Biochemist: The target is a cupin domain-containing protein from Bacteroidota, sequence: MGDAFLTPLVAKDHNNNFSAGSVMFEPGARTNWHTHPSGQVLLVIEGNGIYQEKGKQAQAIKKGDVVNIPEDIEHWDGATASSALICRKL
The binder is a nanobody, with each chain numbered sequentially as shown, and its starting sequence is: QVQLVESGGGLVQAGGSLRLSCAASGRTSSIIVMGWFRQAPGKEREFVAVVFRKSGGTDYAHSVKGRFTISRDNAKNTVYLQMNSLKPEDTAVYYCAVIVRTPSFRAKIYWGQGTQVTVSS

Modelled complex:
């Protein structure tokens, strides 16, 4: 599976500990299936990745893409096998 | 389509302040996020700050947190960036950006033409 460095959405309630909106996935790393109660916007800063909503086909994402993740939609995101992925989670 | 017009850039001494404005026009009803990015010469465009249109939630790059404040006026479809305690490393072209919901999982981002901010020592 590879390593992923995730910042939980709930961390937005803290004073800013966050570089917090940015996540780096090593090649092949991904999140588990999960949801965001208020939704999420994912900005792809570098590299190539994969985004999949439950029940739908996985979709490629790349530098410059903006992913709008609706509230309560189960999904996962991560890097492709051949590239790291850096994204900002809003 | 959405058009963005930035203003408020300029030359300022280190430690000073500037306030940027960005007015959105056109098909603004599907805007979900408004924000600012910047690009210094020879560097990649980097995130600065965003605000969510509906909730008002904000997020900032680590390098500007505590010094910059993003705010908005939804009635005017305008976003502001108050930049305090400016440093020479804040010198860049600042770009307004809006993120617009679409029917697909891919949202669309629109960019302004940019406004120059120069911080002299």
């Amino acid at each position: 599976m590879g390593d992923a460095f995730l910042t939980p959405l709930v961390a937005k309630d803290h004073n800013n500990n966050f570089s917090a909106g940015s996540v780096m996935f090593e090649p092949g790393a991904r999140t588990n299936w999960h949801t965001h109660p208020s939704g999420q916007v994912l900005l792809v800063i570098e590299g190539n990745g994969i985004y999949q909503e439950k029940g739908k086909q996985a979709q490629a994402i790349k530098k410059g893409d903006v992913v709008n993740i609706p509230e309560d939609i189960e999904h996962w995101d991560g890097a492709t096998a051949s590239s790291a992925l850096i994204c900002r989670k809003l | 389509q959405v058009q963005l017009v930035e203003s408020g850039g300029g030359l300022v001494q280190a430690g000073g302040s500037l306030r940027l404005s960005c007015a959105a026009s056109g098909r603004t009803s599907s805007i979900i996020v408004m924000g600012w990015f910047r690009q210094a010469p020879g560097k990649e465009r980097e995130f600065v700050a965003v605000v969510f249109r509906k909730s008002g939630g904000t997020d900032y790059a680590h390098s500007v947190k505590g010094r910059f404040t993003i705010s908005r006026d939804n009635a005017k479809n305008t976003v502001y960036l108050q930049m305090n305690s400016l440093k020479p490393e804040d010198t860049a072209v600042y770009y307004c950006a809006v993120i617009v919901r679409t029917p697909s999982f891919r949202a669309k981002i629109y960019w302004g033409q940019g406004t120059q901010v120069t911080v002299s020592s």
Every structure and every outcome we discuss is computed; none has been measured. The first step combines three mutations, D59P + R101V + R106E. In the binder, Asp59 in CDR2 forms a salt bridge with the target's Arg88. In CDR3, Arg101 lightly touches the target's Asn68, while Arg106 hydrogen-bonds to the backbone of Ala60 and forms a salt bridge with Asp65. Does the trio undermine what the parent sequence already does well?

Structural biologist: Yes, it is predicted to undermine it badly. The model gives no reliable placement for the new side chains, so their contacts can't be read. A likely factor is charge: proline can't pair with Arg88, and Glu106 would bring a negative charge towards Asp65. The three changes came together, so the blame can't be divided. The parent sequence stays as it was.

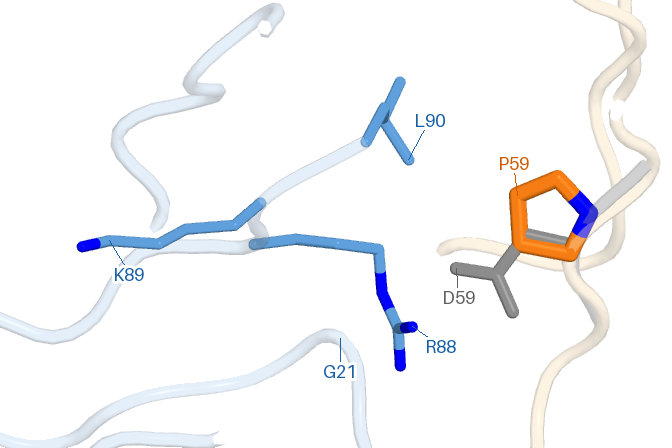
Close-up of D59P laid onto the earlier design's pose, with the old side chain gray, the new one orange and the target's Gly21, Arg88, Lys89 and Leu90 blue. In every panel, a dashed line is a polar contact in that particular model; the text goes by what most predictions agree on, which may be fewer bonds.

Biochemist: Next is F52Y, also in CDR2. The binder's Phe52 packs against the target's Leu90. Does the mutation make the association less stable?

Structural biologist: No, the association is predicted to become more stable. Tyr52 still packs against Leu90, and its side chain adds a hydrogen bond to that residue's backbone. The likely reason is that tyrosine keeps the aromatic ring and gains a polar group that the target can satisfy. F52Y is carried forward.

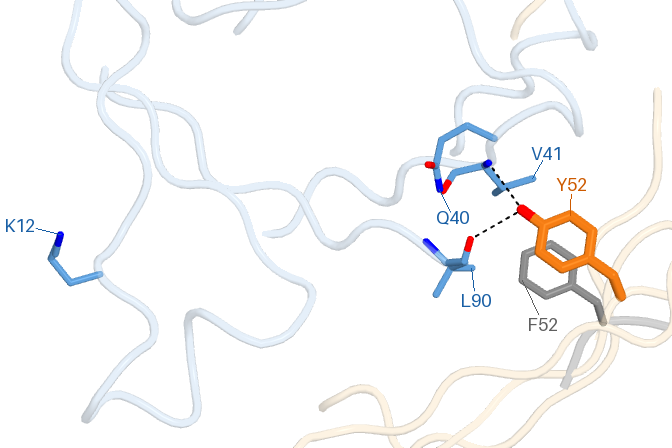
Close-up of F52Y, with the target's Lys12, Gln40, Val41 and Leu90.

Biochemist: With Tyr52 in the parent sequence, the next step is I32S + V50K + K54H. Ile32 in CDR1 packs on the target's Asn68. In CDR2, Val50 makes slight contact with Leu90 and Lys54 makes slight contact with Glu71. What consequence do the three have for binding?

Structural biologist: Binding is predicted to become much weaker, and none of the new side chains is placed with confidence. One plausible cause is that serine and lysine replace two greasy side chains with polar or charged ones near the interface. No single mutation can be held responsible, and the parent sequence is unchanged.

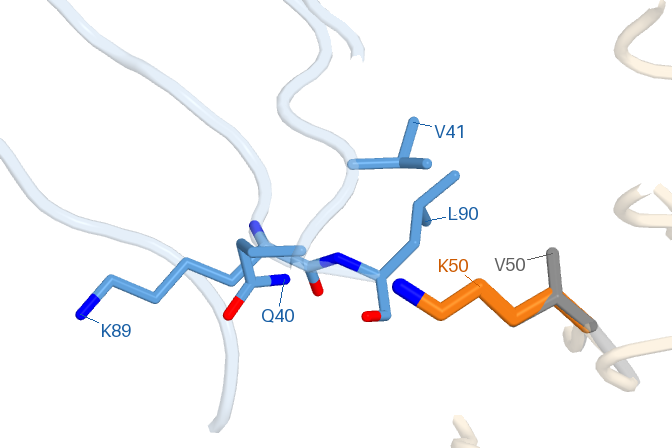
Close-up of V50K laid onto the earlier design's pose, with the target's Gln40, Val41, Lys89 and Leu90.

Biochemist: Back to position 52, with Y52H. Tyr52 now packs on Leu90 and hydrogen-bonds to its backbone. Does histidine undermine that?

Structural biologist: No, the design is predicted to improve on its parent. Yet the model shows His52 only grazing Leu90, with the hydrogen bond gone. The contacts don't explain the gain, so I'd leave the cause open. Y52H joins the parent sequence.

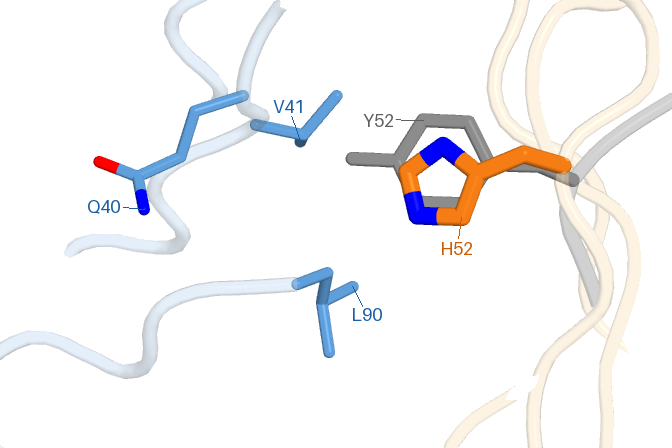
Close-up of Y52H, with the target's Gln40, Val41 and Leu90.

Biochemist: Now I109L, near the end of CDR3. Ile109 packs on the target's Val66. Does the swap make the association less stable?

Structural biologist: No, predicted stability is about the same. Leu109 touches Val66 more lightly than isoleucine did. The two side chains are equally greasy and similar in size, which probably explains the small effect. With no gain, the parent sequence keeps Ile109.

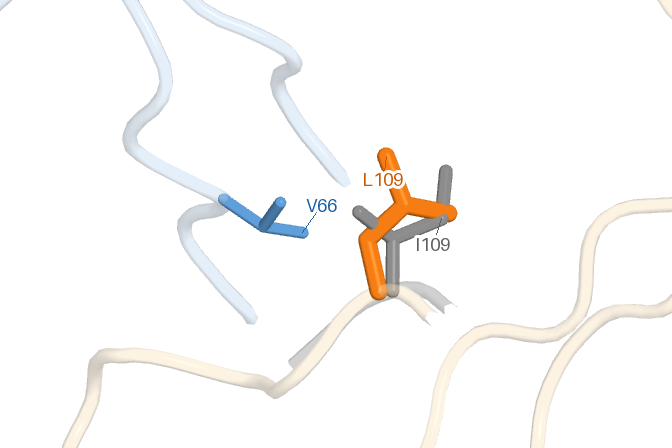
Close-up of I109L, with the target's Val66.

Biochemist: F105T changes a CDR3 residue with many contacts. Phe105 packs on the target's Tyr51, Gln59, Ile61 and Val67, and its backbone pairs with the backbone of Asn68. What consequence does threonine have for binding?

Structural biologist: Binding is predicted to become far weaker. Thr105 keeps the backbone pairing with Asn68 and gains a hydrogen bond to Gln59, but all the packing is lost. Presumably one hydrogen bond can't replace the surface that a large aromatic ring covers. Phe105 stays.

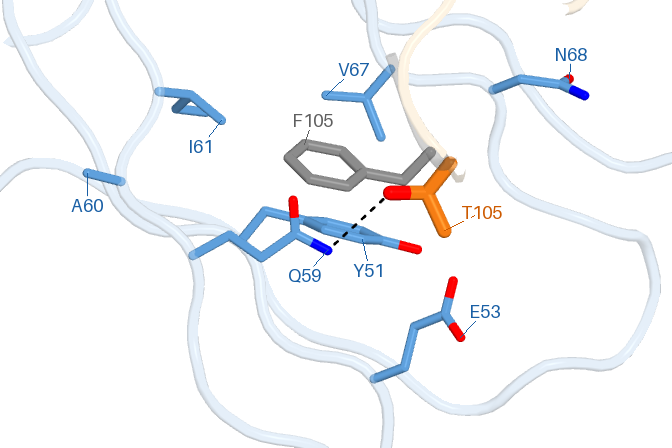
Close-up of F105T, with the target's Tyr51, Glu53, Gln59, Ala60, Ile61, Val67 and Asn68.

Biochemist: R101K, then. Arg101 in CDR3 has only a slight contact with the target's Asn68. Does lysine undermine the parent sequence?

Structural biologist: No, it is predicted to keep pace. Lys101 makes the same slight contact with Asn68. The positive charge is retained and little rested on this side chain, so a small effect makes sense. Arg101 remains.

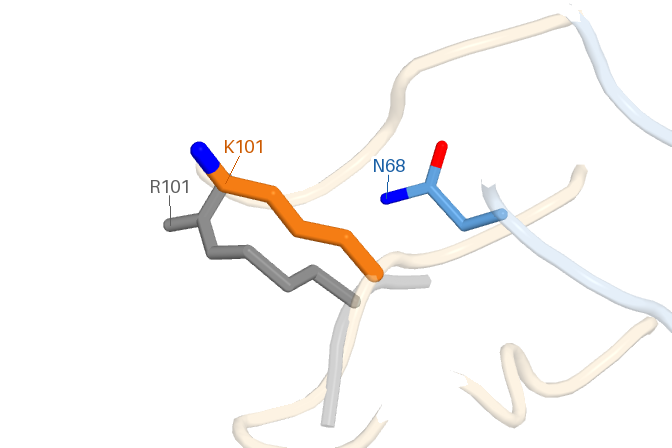
Close-up of R101K, with the target's Asn68.

Biochemist: The next step is I32L + F105L + R106Y. Ile32 packs on Asn68. Phe105 packs on Tyr51, Gln59, Ile61 and Val67 and pairs through its backbone with Asn68. Arg106 holds Asp65 in a salt bridge and hydrogen-bonds to the backbone of Ala60. Do these mutations make the association less stable?

Structural biologist: Yes, much less stable, according to the prediction. Leu32 only brushes Val41 and Asn68. Leu105 keeps its backbone pairing and most of its packing but loses Ile61. Tyr106 still hydrogen-bonds to the backbone of Ala60 and packs on Asp65, without the salt bridge. Elsewhere, the binder's framework residue Phe47 no longer packs on Leu90. The loss of an aromatic ring and of a charge pair may both contribute, but this step can't separate them. The parent sequence stands.

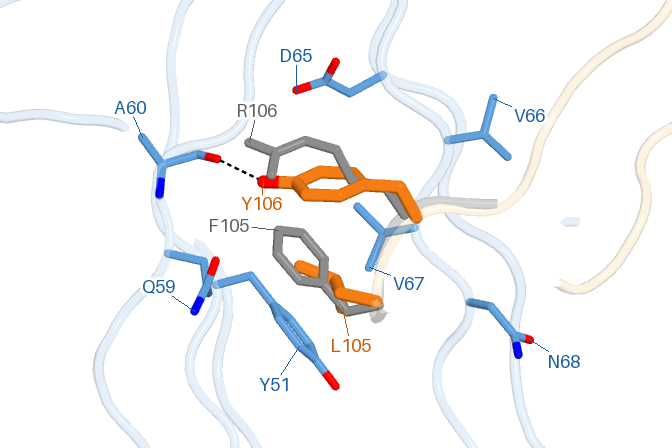
Close-up of F105L and R106Y, with the target's Tyr51, Gln59, Ala60, Asp65, Val66, Val67 and Asn68.

Biochemist: Three more CDR3 changes come together: I99K + R106K + I109N. Ile99 packs on the target's Val41 and Val66, Ile109 also packs on Val66, and Arg106 has the Ala60 and Asp65 contacts already described. What consequence do they have for binding?

Structural biologist: Binding is predicted to become far weaker, with no dependable placement for any of the three. R106K at least preserves the positive charge. The other two put a charged and a polar side chain where isoleucines met a greasy valine, which is a likely source of trouble, though unproven while the three are combined. None is kept.

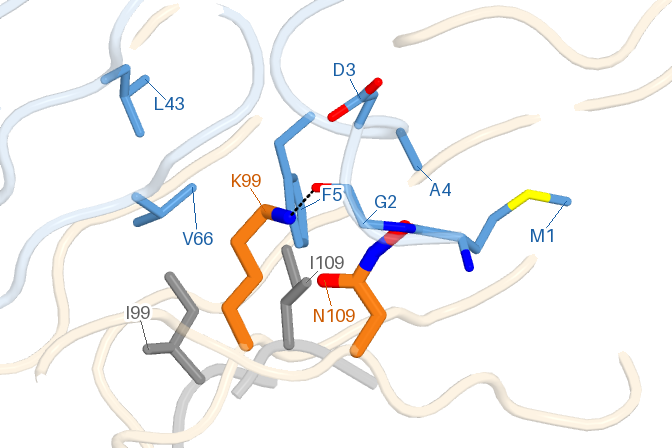
Close-up of I99K and I109N, with the target's Met1, Gly2, Asp3, Ala4, Phe5, Leu43 and Val66.

Biochemist: R106G tests that arginine by itself. It removes the side chain that bridges to Asp65 and hydrogen-bonds to the backbone of Ala60. Does it undermine the parent sequence?

Structural biologist: Yes, severely, in the prediction. The model no longer places this residue confidently. Glycine has no side chain with which to make either contact, and that is the probable reason. Here the effect belongs to one mutation, so position 106 evidently matters to the modelled complex. Arg106 stays.

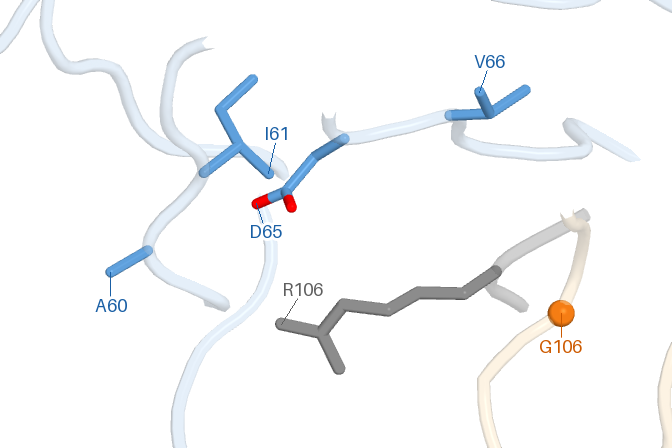
Close-up of R106G, with the target's Ala60, Ile61, Asp65 and Val66.

Biochemist: Next comes R101E + A107K + I109V, all in CDR3. Arg101 lightly touches Asn68. Ala107 packs on Val66 and pairs with it backbone to backbone. Ile109 packs on Val66 too. Do the three make the association less stable?

Structural biologist: Yes, the association is predicted to be far less stable, and the new contacts can't be read with confidence. Lysine is much larger than alanine and charged, so it may fit poorly against Val66. That is only a suspicion, because the step doesn't isolate it. The parent sequence is unchanged.

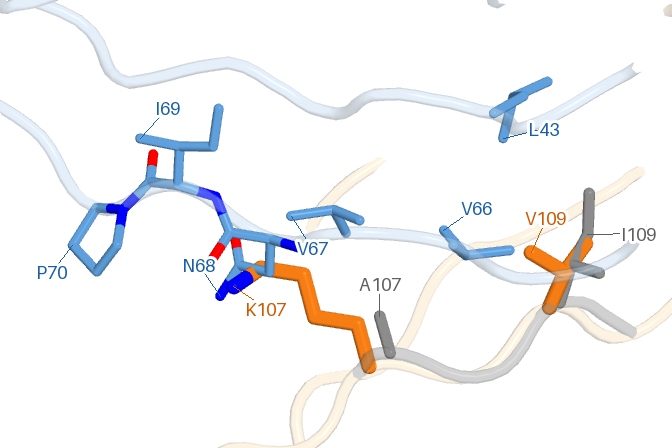
Close-up of A107K and I109V laid onto the earlier design's pose, with the target's Leu43, Val66, Val67, Asn68, Ile69 and Pro70.

Biochemist: Now I32M + V33I + R106L, across CDR1 and CDR3. Ile32 packs on Asn68, Val33 barely reaches Val41, and Arg106 still has its salt bridge with Asp65 and its hydrogen bond to the backbone of Ala60. What consequence do these mutations have for binding?

Structural biologist: Binding is predicted to become stronger. Met32 still packs on Asn68, and Ile33 now packs properly on Val41. Leu106 gives up both polar contacts but packs on Asp65, while Phe105 loses its packing on Val67. Extra greasy contact in CDR1 may outweigh those losses, though nothing separates the three contributions. All three are carried forward, alongside His52.

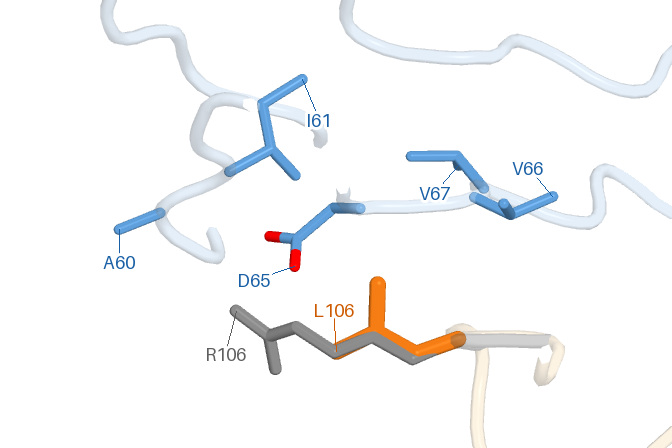
Close-up of R106L, with the target's Ala60, Ile61, Asp65, Val66 and Val67.

Biochemist: M32Q follows, on that new parent sequence. Met32 in CDR1 packs on Asn68. Does glutamine undermine the design?

Structural biologist: Yes, it is predicted to be plainly worse. Gln32 forms a hydrogen bond with Asn68, and Ile99 picks up packing on Val41, yet neither rescues the design. Perhaps a greasy side chain is simply better suited here than a polar one of similar length. Met32 is retained.

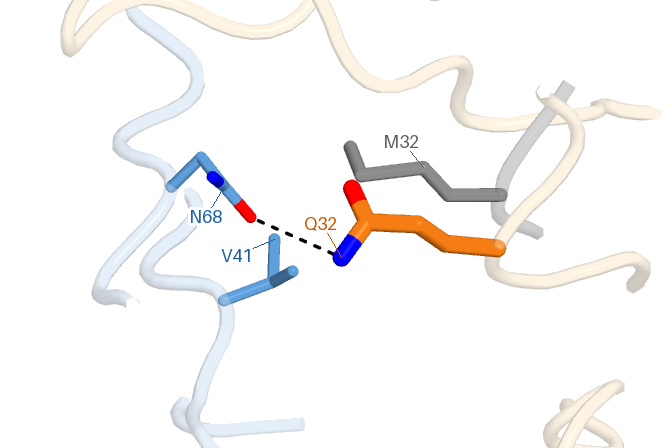
Close-up of M32Q, with the target's Val41 and Asn68.

Biochemist: F105Y returns to the aromatic position in CDR3. In this parent sequence Phe105 packs on Tyr51 and Gln59 and pairs through its backbone with Asn68. Does tyrosine make the association less stable?

Structural biologist: No, predicted stability is about the same. Tyr105 keeps all those contacts, and its side chain adds a hydrogen bond to the backbone of Ala60. Keeping the ring probably preserves the packing, while the extra bond brings no visible benefit. Phe105 stays in the parent sequence.

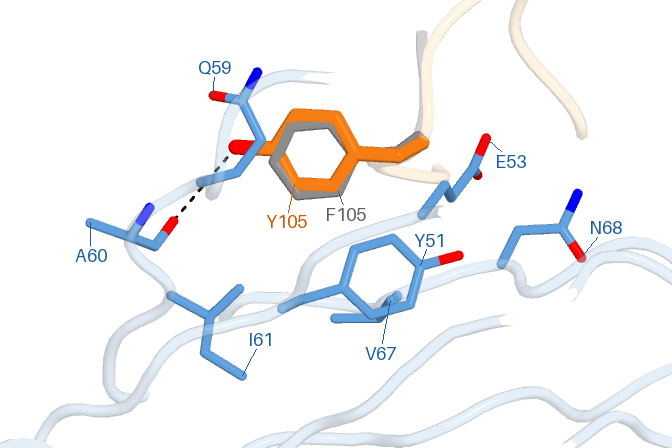
Close-up of F105Y, with the target's Tyr51, Glu53, Gln59, Ala60, Ile61, Val67 and Asn68.

Biochemist: I99L is a conservative swap in CDR3. Ile99 packs on Val66. What consequence does it have for binding?

Structural biologist: Binding is predicted to become weaker. Leu99 still packs on Val66, so the listed contacts don't account for the drop. The two side chains differ only in where they branch, and shape may matter here, but that is a guess. Ile99 remains.

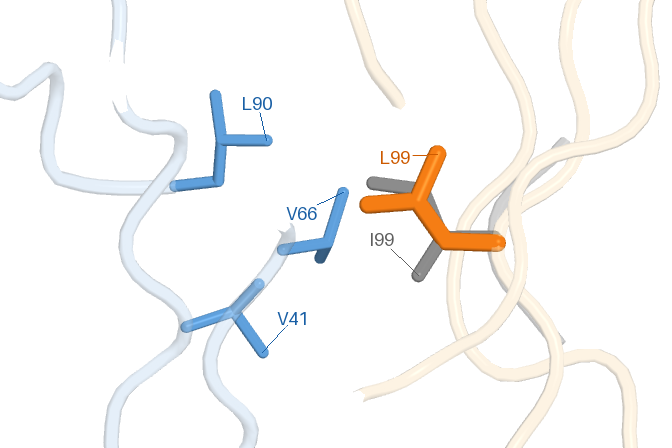
Close-up of I99L, with the target's Val41, Val66 and Leu90.

Biochemist: A107N now tests position 107 alone. Ala107 packs on Val66 and shares a backbone-to-backbone hydrogen bond with it. Does asparagine undermine the parent sequence?

Structural biologist: Yes, the predicted loss is large, and Asn107 has no trustworthy placement. Asparagine is bulkier and more polar than alanine, which probably suits a close contact with valine poorly. Ala107 is kept.

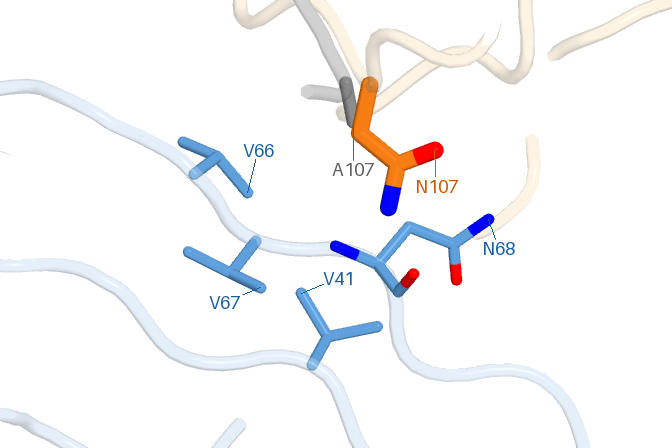
Close-up of A107N laid onto the earlier design's pose, with the target's Val41, Val66, Val67 and Asn68.

Biochemist: F105L gives leucine its own test at 105, where Phe105 packs on Tyr51 and Gln59 and pairs with the backbone of Asn68. Does it make the association less stable?

Structural biologist: Yes, far less stable, by prediction. Leu105 keeps the backbone pairing and the packing on Tyr51 but loses Gln59. The neighbouring Leu106 gains packing on Val67, which isn't enough to compensate. Leucine is greasy but has no aromatic ring, and the ring seems to be what counts. Phe105 stays.

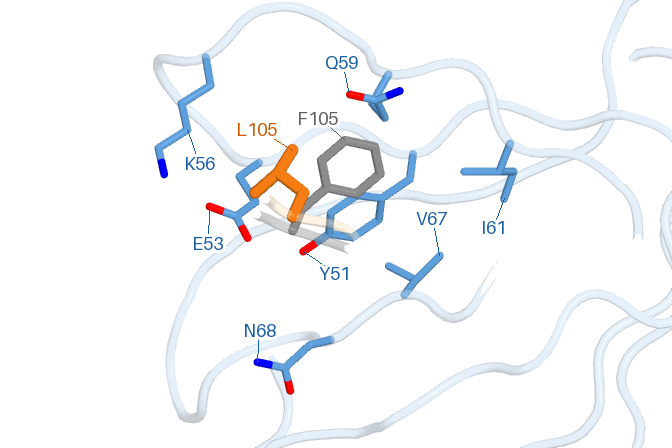
Close-up of F105L, with the target's Tyr51, Glu53, Lys56, Gln59, Ile61, Val67 and Asn68.

Biochemist: And I99N, where Ile99 packs on Val66. What consequence does this mutation have for binding?

Structural biologist: Binding is predicted to become far weaker, with Asn99 not confidently placed. A polar side chain facing valine is the likely problem. The parent sequence keeps Ile99.

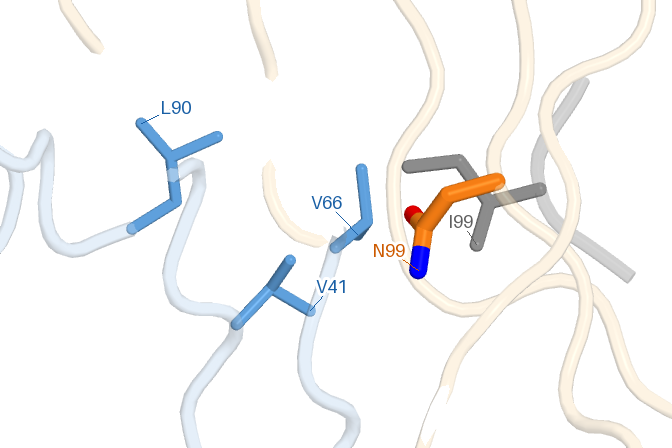
Close-up of I99N, with the target's Val41, Val66 and Leu90.

Biochemist: So which sequence is the overall best?

Structural biologist: The one carrying I32M, V33I, F52H and R106L relative to the start. It is predicted to be far better than the starting design, and its modelled interface is confident. In this final model His52 does hydrogen-bond to the backbone of Leu90. The final sequence is: QVQLVESGGGLVQAGGSLRLSCAASGRTSSIMIMGWFRQAPGKEREFVAVVHRKSGGTDYAHSVKGRFTISRDNAKNTVYLQMNSLKPEDTAVYYCAVIVRTPSFLAKIYWGQGTQVTVSS

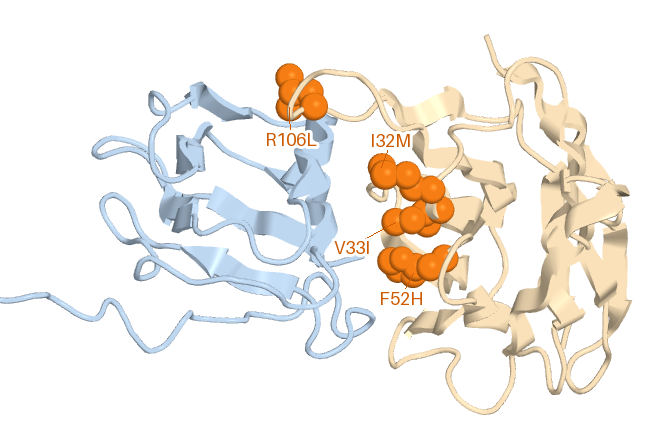
The whole final complex, with the target pale blue, the binder pale orange and the side chains that differ from the start shown as orange spheres.

Biochemist: What, then, does this target want from a binder?

Structural biologist: The predictions favor a greasy CDR3 lying along the target's Val66, with an aromatic anchor beside it. Position 105 wants a ring: phenylalanine and tyrosine are equivalent, while threonine and leucine each fail alone. Position 99 wants isoleucine; leucine costs something and asparagine a great deal. Position 107 wants small alanine, since asparagine alone is very damaging. At 109, isoleucine and leucine do equally well.

Position 106 needs a side chain. Glycine is very harmful in place of arginine, yet leucine is accepted alongside the CDR1 changes, so the salt bridge with Asp65 isn't indispensable in that setting. In CDR1, methionine at 32 is favored over glutamine, and isoleucine at 33 packs on Val41, though its own contribution was never isolated. In CDR2, position 52 improves from phenylalanine to tyrosine to histidine near Leu90, for reasons the contacts only partly show.

Arg101 matters little when lysine replaces it. The main thing to avoid is putting polar or charged side chains against Val66. Caution also seems wise with lysine at 50 and proline at 59, but those appeared only in failing combinations, so the evidence against them is indirect.